The target is Cro repressor: MNLIKEAVLLAGGTSKAAKACGVSPRAVNKWVRNGRLPRTEHSGETNHAQRLSEASGGSFSAAELLRLLKASVHGEEVTRLGTDGSALNVPVQASSVEVAP

The starting antibody Fv, numbered sequentially along each chain, is: VH: QVQLVQSGAEVKKPGASVKVSCKAFGYNFTEYYIHWVRQAPGQGLEWVGWIVIAINMKKYAQKFQGRVTMTRDTSISTAYMELSRLRSDDTAVYYCARNDIRSDTGEFDVWGQGTMVTVSS VL: DIQMTQSPSSVSASVGDRVTIACRASQDIDKKLNWYQQRPGKAPQLLIYAADRLHSGVPSRFSGSGSGTDFTLTINSLQPEDFATYYCQQNKQSSLTFGGGTKLEIK

The two are predicted to dock like this:
């Protein structure tokens, strides 16, 4: 299930969510498609989850949403060393919590 | 040890409301969805809606929108479904079931025992 | 919403038989399909998730296959406890839907 899609709908849809977060609608559509917020959200550089919650009238907890997204077992495992020429194997710790049965 | 225990059977008149409870045991209640699924006598399973326990986010099947409210109380690990303006075709067994938020496969691995709700004049 | 169509609606079979139950989605759901068994008077129980993964404790005579729109539950060498109703359920959309069920009866 896609909690980002549901959060965006509660915030009033893509256009209103984009305005609330100070991003383009294309960026919001990317979040929905990927089922994730940007890495900058998890590092604390952005406050998108808080902006979505505020736009929804506080209908969900931003801190708990962010915690659930970080704990997702569907993180993209970075297992392709050198595929894009980037640094090796620094998956976020949440991705090491791979699908447990 | 992991289980969902539901409130007892209810008999209601048309136009009344019913509130069914679902108490969780043996797991971290805040890491799961609770789904509500009903089954009319002799019929199949019908999804009513879900609630994300940790964040109180909810979604209802379109046919119940405006008549159903899903809530929870995390201090007692209990989810609730309230259905209002009851009619005879709301007669069914109502189940709660859990779904791990961290799983993308959406399976209901633990179900409550069911609560029979009978709506009759 | 995604409609889930199960066939047949019922099937009669004998202990030891192999039975195949079909589930079709009205649109592509990848492998986001789960199977449940419901014995008379009981709550449903998970059998298979993600189209083809056996839930813990489920006997190996159960198997699932499929992707996209067409899915199959297979029961090899039916046992007396397998006479029940079987439901598929899609999880592609956050508005979930079940198939209509397939009742497996003893012949």
């Amino acid at each position: 299930m896609n909690l980002i899609k549901e959060a965006v709908l509660l915030a009033g849809g893509t256009s209103k969510a984009a305005k609330a977060c100070g991003v383009s609608p294309r960026a919001v559509n990317k979040w929905v498609r990927n089922g994730r917020l940007p890495r900058t959200e998890h590092s604390g550089e952005t406050n998108h989850a808080q902006r979505l919650s505020e736009a929804s009238g506080g209908s969900f907890s931003a801190a708990e949403l962010l915690r659930l997204l970080k704990a997702s077992v569907h993180g993209e495992e970075v297992t392709r060393l050198g595929t894009d020429g980037s640094a090796l194997n620094v998956p976020v710790q949440a991705s090491s919590v791979e699908v447990a049965p | 040890q992991v289980q969902l225990v539901q409130s007892g059977a209810e008999v209601k008149k048309p136009g009344a409301s019913v509130k069914v409870s679902c108490k969780a045991f043996g797991y971290n209640f805040t890491e799961y969805y609770i789904h509500w699924v009903r089954q009319a006598p002799g019929q199949g399973l019908e999804w009513v809606g879900w609630i994300v326990i940790a964040i109180n986010m909810k979604k209802y099947a379109q046919k119940f929108q405006g008549r159903v409210t899903m809530t929870r109380d995390t201090s007692i690990s209990t989810a609730y479904m309230e259905l209002s303006r009851l009619r005879s075709d709301d007669t069914a067994v109502y189940y709660c079931a859990r779904n791990d938020i961290r799983s993308d496969t959406g399976e209901f691995d633990v179900w409550g025992q069911g609560t029979m709700v009978t709506v009759s004049s | 919403d995604i409609q889930m169509t199960q066939s047949p609606s019922s099937v009669s079979a004998s202990v030891g038989d192999r039975v195949t139950i079909a589930c079709r989605a009205s649109q592509d759901i990848d492998k986001k399909l789960n199977w449940y068994q419901q014995r008379p008077g009981k709550a449903p129980q998970l059998l298979i998730y993600a189209a083809d993964r056996l839930h813990s404790g489920v006997p190996s005579r159960f198997s699932g296959s499929g992707s996209g729109t067409d899915f199959t539950l297979t029961i090899n060498s039916l046992q007396p406890e397998d006479f029940a109703t079987y439901y598929c359920q899609q999880n592609k959309q956050s508005s979930l839907t079940f198939g209509g069920g397939t009742k497996l009866e003893i012949k």

Every structure and binding effect described here is computed, not measured.

Problem: Would the heavy-chain T30A, light-chain S94W mutant outcompete the starting antibody?

Solution: No, it is predicted to lose. Ser94 hydrogen-bonds to target Glu6, while Thr30 grazes target Arg67 and Leu68. Tryptophan removes the bonding hydroxyl, a possible cause, but the mutant cannot be placed reliably.

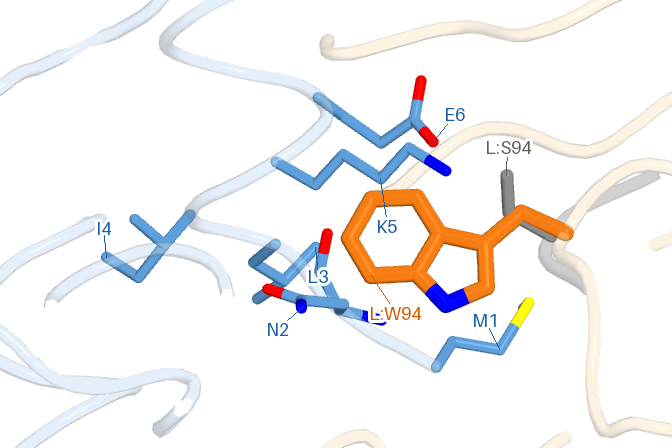
Light-chain S94W is overlaid on the earlier pose near target Met1 through Glu6, with the old side chain gray, the new orange and target residues blue. Dashes in these pictures mark polar contacts in a single prediction; a bond that most other predictions lack is treated as absent in the text.

Problem: Suppose someone swaps in heavy-chain A54G and I55M. Is that an upgrade for binding?

Solution: Yes, a predicted upgrade, and this becomes the parent sequence. Ala54 rests against target Leu68, and Ile55 against target Glu64 and Leu65. In the mutant's different pose, the Gly54 backbone hydrogen-bonds to target Arg67, while Met55 adds target Phe60 and Leu68 to isoleucine's contacts. Flexible methionine may suit this largely hydrophobic patch, though either mutation could be responsible.

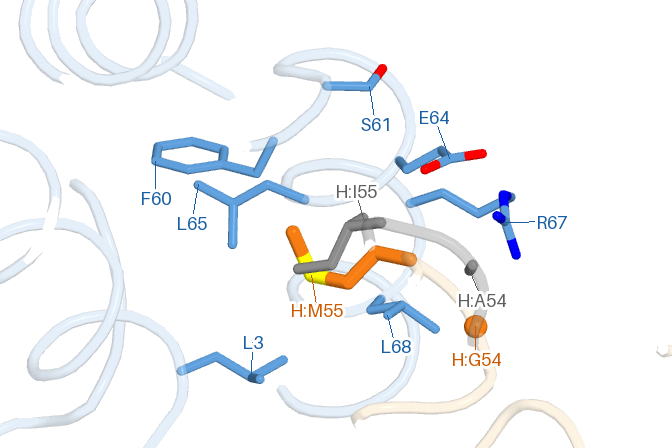
Heavy-chain A54G and I55M appear with target Phe60, Glu64, Leu65, Arg67 and Leu68.

Problem: Would ordering heavy-chain I101Q with light-chain S94T give me a better binder?

Solution: No, a far worse one is predicted, with no dependable pose. Ile101 lies against target Leu3 and Leu68, which probably suit polar glutamine poorly. Threonine's extra methyl might also disturb Ser94's hydrogen bond to target Glu6.

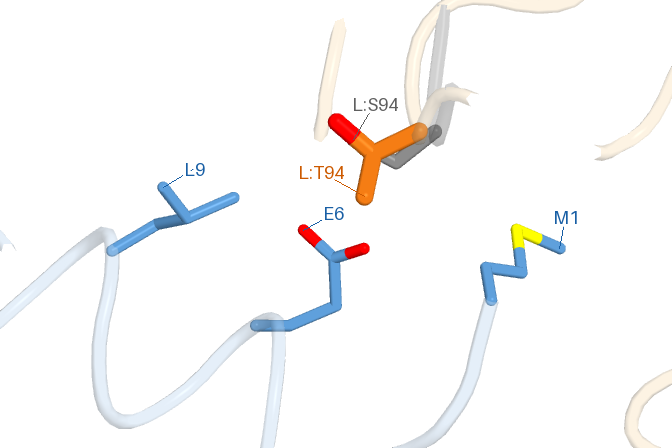
Light-chain S94T is overlaid on the earlier pose near target Met1, Glu6 and Leu9.

Problem: Do heavy-chain Y33F and D104N make the antibody less effective at binding?

Solution: No, it is modelled as far more effective, and both mutations join the parent sequence. Tyr33 contacts target Met1; Phe33 also reaches target Asn2 and Glu6. Position 104 remains peripheral. As the pose adjusts, heavy-chain Met57 meets target Leu3, and heavy-chain Ile101 forms a backbone-to-backbone hydrogen bond with that leucine. Shedding the hydroxyl, the negative charge or both may allow closer seating.

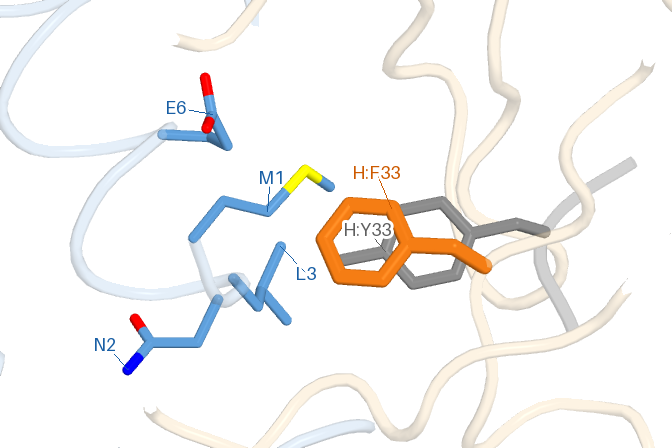
Heavy-chain Y33F appears with target Met1, Asn2, Leu3 and Glu6.

Problem: Would the light-chain R53K, S94R mutant outcompete the parent sequence?

Solution: No, it is expected to lose. Arg94 replaces serine's hydrogen bond with a salt bridge to target Glu6 and also contacts target Leu9. Neither residue at 53 engages steadily. These contacts do not explain the loss.

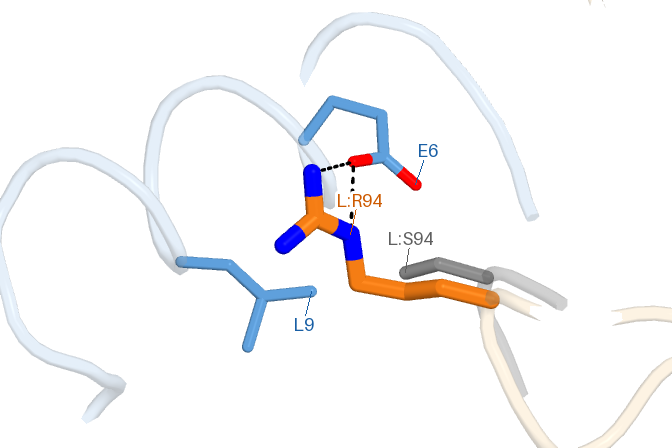
Light-chain S94R appears in the new pose with target Glu6 and Leu9.

Problem: Suppose heavy-chain V52Y and N104Y go in. Is that an upgrade?

Solution: No, a large computed downgrade. Val52 sits against target Leu3, while Asn104 skims target Met1, Asn2, Val32 and Arg33. The bulky rings may not fit, but no trustworthy pose emerges to show this.

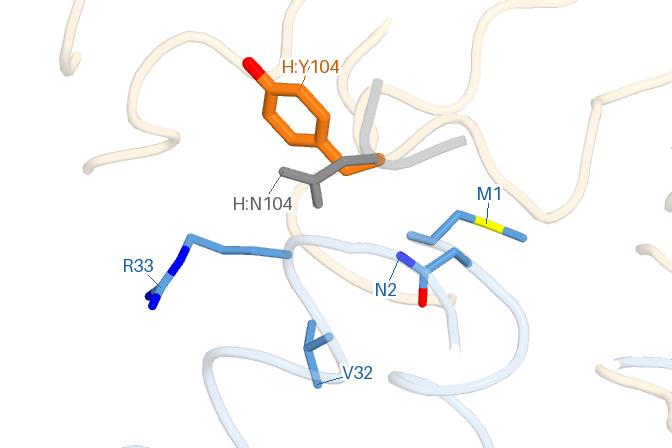
Heavy-chain N104Y is overlaid on the earlier pose near target Met1, Asn2, Val32 and Arg33.

Problem: Would ordering heavy-chain I101M with G106P give me a better binder?

Solution: No, the prediction is a far worse one. Met101 keeps isoleucine's contacts, but Pro106 loses glycine's faint touch on target Met1. Light-chain Asn91 also loses its backbone hydrogen bond to that methionine, although other bonds form. Rigid proline may distort the loop, but its effect is not isolated.

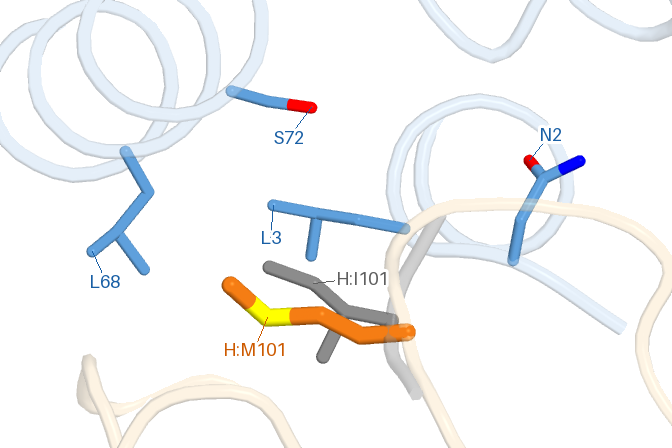
Heavy-chain I101M appears with target Leu3 and Leu68.

Problem: Do light-chain R53K and L96Y make binding less effective?

Solution: No, it is predicted to be about equally effective, and the parent sequence stays. Position 53 still lacks steady contact, and Tyr96 meets target Met1 as leucine does, though heavy-chain His35 loses that contact. Either large side chain seems acceptable at 96.

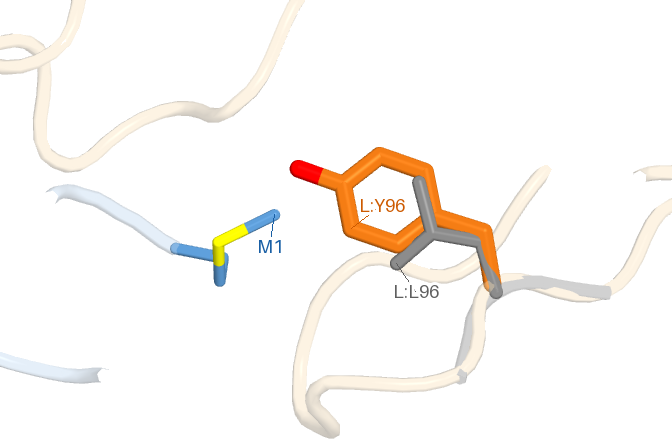
Light-chain L96Y appears in the new pose with target Met1.

Problem: Would the heavy-chain T30F, F33M mutant outcompete the parent sequence?

Solution: No, it is predicted to lose badly. Position 30 goes from grazing target Leu68 to lying against target Arg67, but Met33 keeps only target Met1, dropping Asn2 and Glu6. The heavy-chain Ile101 backbone bond moves from target Leu3 to Met1. The flat ring at 33 may help preserve the alignment.

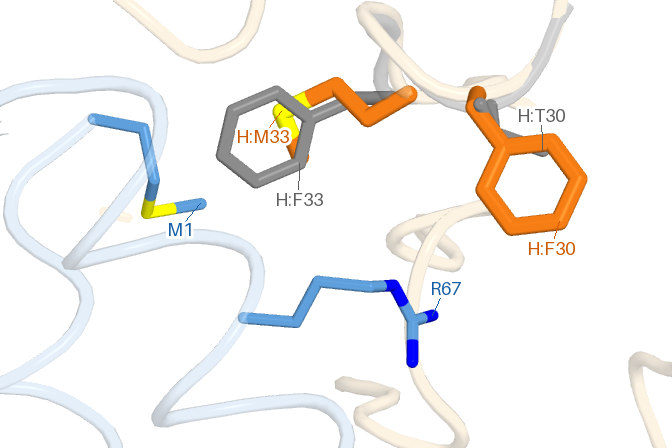
Heavy-chain T30F and F33M appear in the new pose with target Met1 and Arg67.

Problem: Suppose someone introduces heavy-chain G54A and I101V. Is that an upgrade?

Solution: No, a modelled downgrade. Ala54 meets target Leu68 more fully than glycine does, and Val101 still touches target Leu3 and Leu68. However, its backbone bond disappears, and heavy-chain Phe33 loses target Asn2 and Glu6. Small size changes apparently reseat the interface.

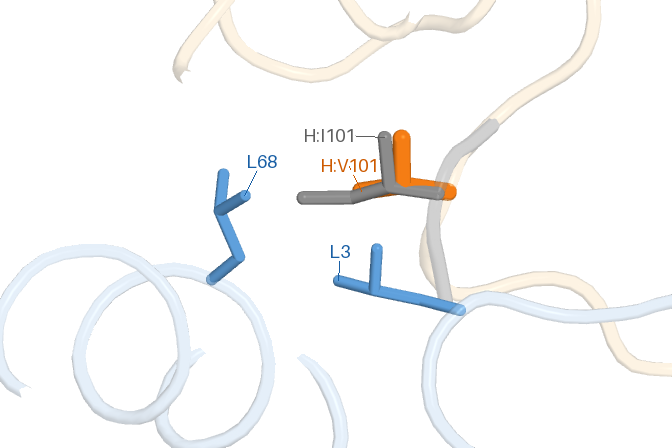
Heavy-chain I101V appears in the new pose with target Leu3 and Leu68.

Problem: Would ordering heavy-chain M55I with S103T give me a better binder?

Solution: No, a worse one is expected. Ile55 keeps methionine's other partners but loses target Leu3, while Thr103, like serine, only brushes target Met1 and Asn2. Methionine's longer reach plausibly matters.

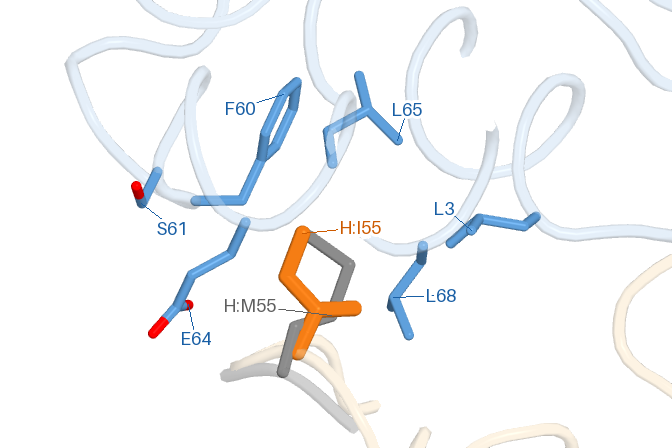
Heavy-chain M55I appears in the new pose with target Leu3, Phe60, Leu65 and Leu68.

Problem: Do heavy-chain N104I and light-chain N91Y make binding less effective?

Solution: Yes, less effective by prediction. Ile104 trades asparagine's glancing contacts for packing against target Asn34. Position 91 exchanges its backbone bond with target Met1 for one to target Lys5, perhaps loosening the hold on the target's N-terminus.

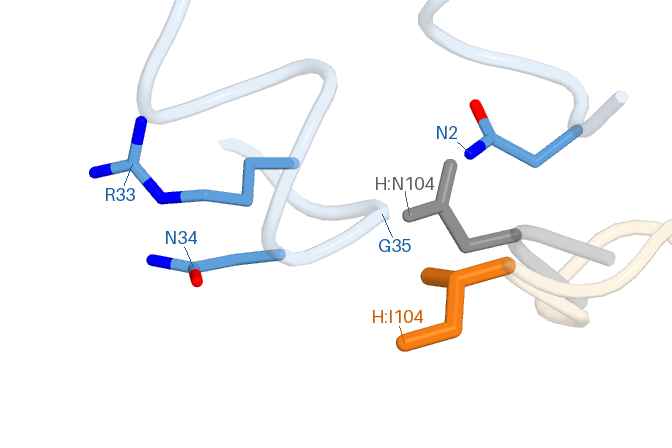
Heavy-chain N104I appears in the new pose with target Asn2, Arg33 and Asn34.

Problem: Would the light-chain R53M, N91W mutant outcompete the parent sequence?

Solution: No, it is computed to lose. Met53 newly reaches target Arg80, and Trp91 meets target Leu88 instead of bonding to target Met1. Heavy-chain Phe33 and Met57 also lose contacts near the target's N-terminus, and the gains elsewhere apparently do not compensate.

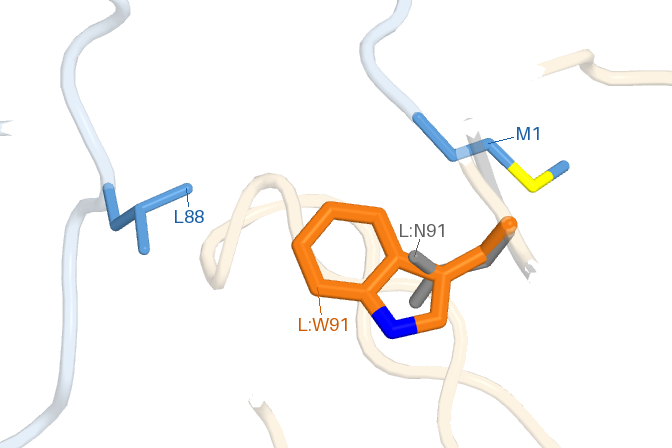
Light-chain N91W appears in the new pose with target Met1 and Leu88.

Problem: Suppose heavy-chain V52L and R102Q are swapped in. Is that an upgrade?

Solution: No, a steep predicted downgrade, leaving the pose uncertain. Val52 contacts target Leu3, and Arg102 contacts target Ser72. Together with the V52Y mutant, this suggests limited room at 52, though neither enlargement occurs alone.

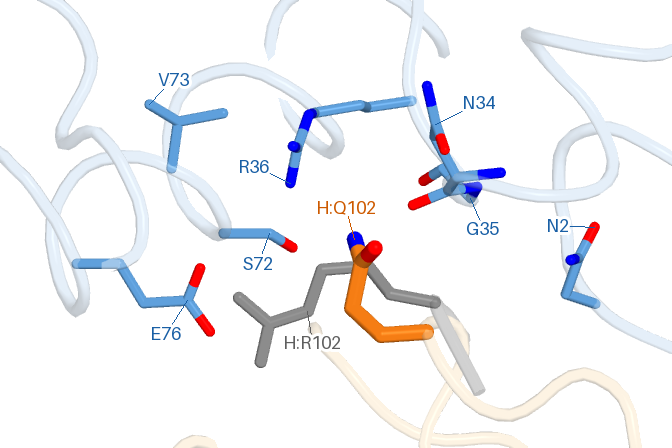
Heavy-chain R102Q is overlaid on the earlier pose near target Asn34, Gly35 and Ser72.

Problem: Would ordering heavy-chain R102T with light-chain R53G give me a better binder?

Solution: No, a roughly equivalent one is predicted, so the parent sequence stays. Thr102 only brushes target Ser72 and nearby residues, position 53 remains unengaged, and the heavy-chain Ser103 backbone gains a hydrogen bond to target Asn2. Neither arginine seems essential.

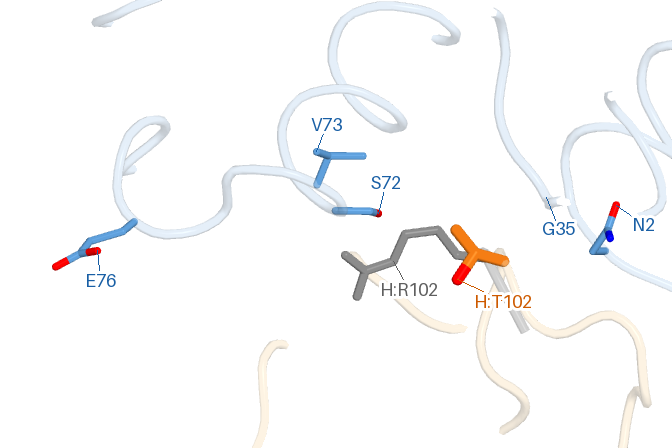
Heavy-chain R102T appears with target Asn2, Gly35 and Ser72.

Problem: Do heavy-chain F33S and light-chain R53H make binding less effective?

Solution: Yes, far less effective as modelled, and the pose changes. Where Phe33 spans target Met1, Asn2 and Glu6, small, polar serine scarcely reaches the methionine. Position 53 has no steady contact either way, making the missing ring the likelier cause.

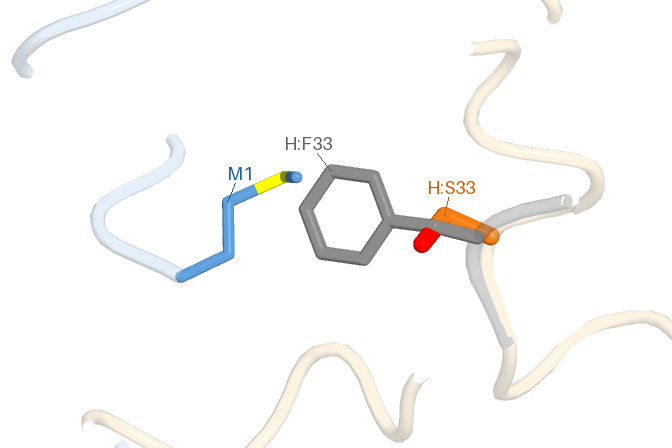
Heavy-chain F33S appears in the new pose with target Met1.

Problem: Would the heavy-chain F33P, S103I mutant outcompete the parent sequence?

Solution: No, it is expected to lose heavily. Pro33 retains only target Met1, Ile103 loses serine's faint contacts, and heavy-chain Ile101 loses its bond to target Leu3. New polar contacts with target Arg67 seem a poor substitute.

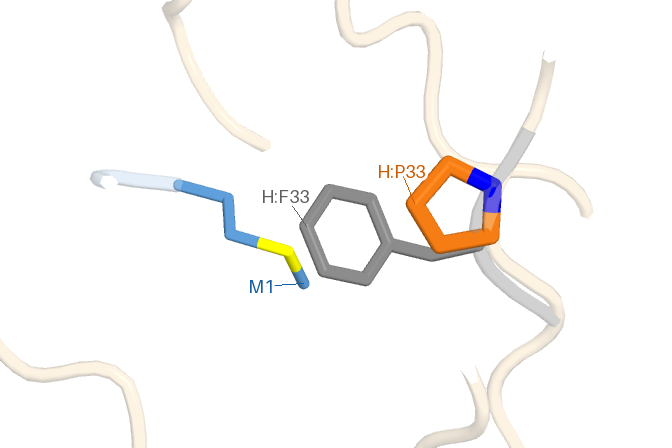
Heavy-chain F33P appears in the new pose with target Met1.

The best design carries heavy-chain Y33F, A54G, I55M and D104N: VH: QVQLVQSGAEVKKPGASVKVSCKAFGYNFTEYFIHWVRQAPGQGLEWVGWIVIGMNMKKYAQKFQGRVTMTRDTSISTAYMELSRLRSDDTAVYYCARNDIRSNTGEFDVWGQGTMVTVSS VL: DIQMTQSPSSVSASVGDRVTIACRASQDIDKKLNWYQQRPGKAPQLLIYAADRLHSGVPSRFSGSGSGTDFTLTINSLQPEDFATYYCQQNKQSSLTFGGGTKLEIK

It is predicted to bind far better than the starting antibody, with moderate confidence in the interface.

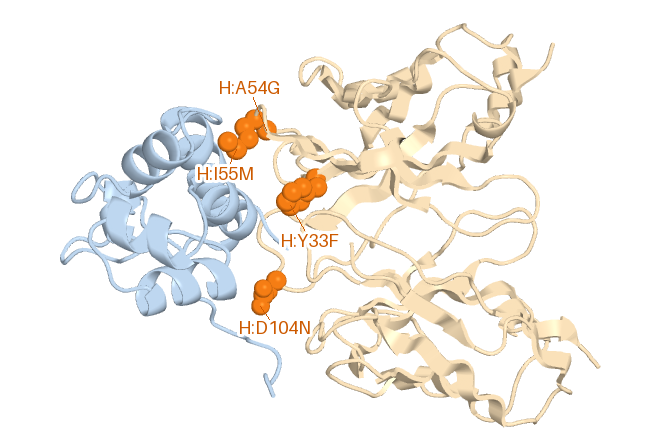
The final complex shows the target pale blue, the antibody pale orange and the mutated side chains as orange spheres.

The predictions favor a close fit around the target's N-terminus. Heavy-chain Phe33, His35 and Trp50 and light-chain Leu96 surround target Met1, with phenylalanine the best supported choice at 33. The target's hydrophobic surface of Leu3, Leu10, Phe60, Leu65 and Leu68 suits nonpolar heavy-chain residues: compact Val52, long Met55 beside Gly54, Met57 and Ile101.

They also favor keeping the hydrogen bonds from the heavy-chain Ile101 backbone to target Leu3, from the light-chain Asn91 backbone to target Met1, and from small light-chain Ser94 to target Glu6. Heavy-chain 102 and light-chain 53 and 96 tolerate some change.

Because the mutations come in pairs, individual blame is inferred. Still, the predictions discourage removing the aromatic ring at heavy-chain 33, enlarging heavy-chain 52 or light-chain 91 and 94, replacing heavy-chain Ile101, and trading contacts at the target's N-terminus for peripheral ones.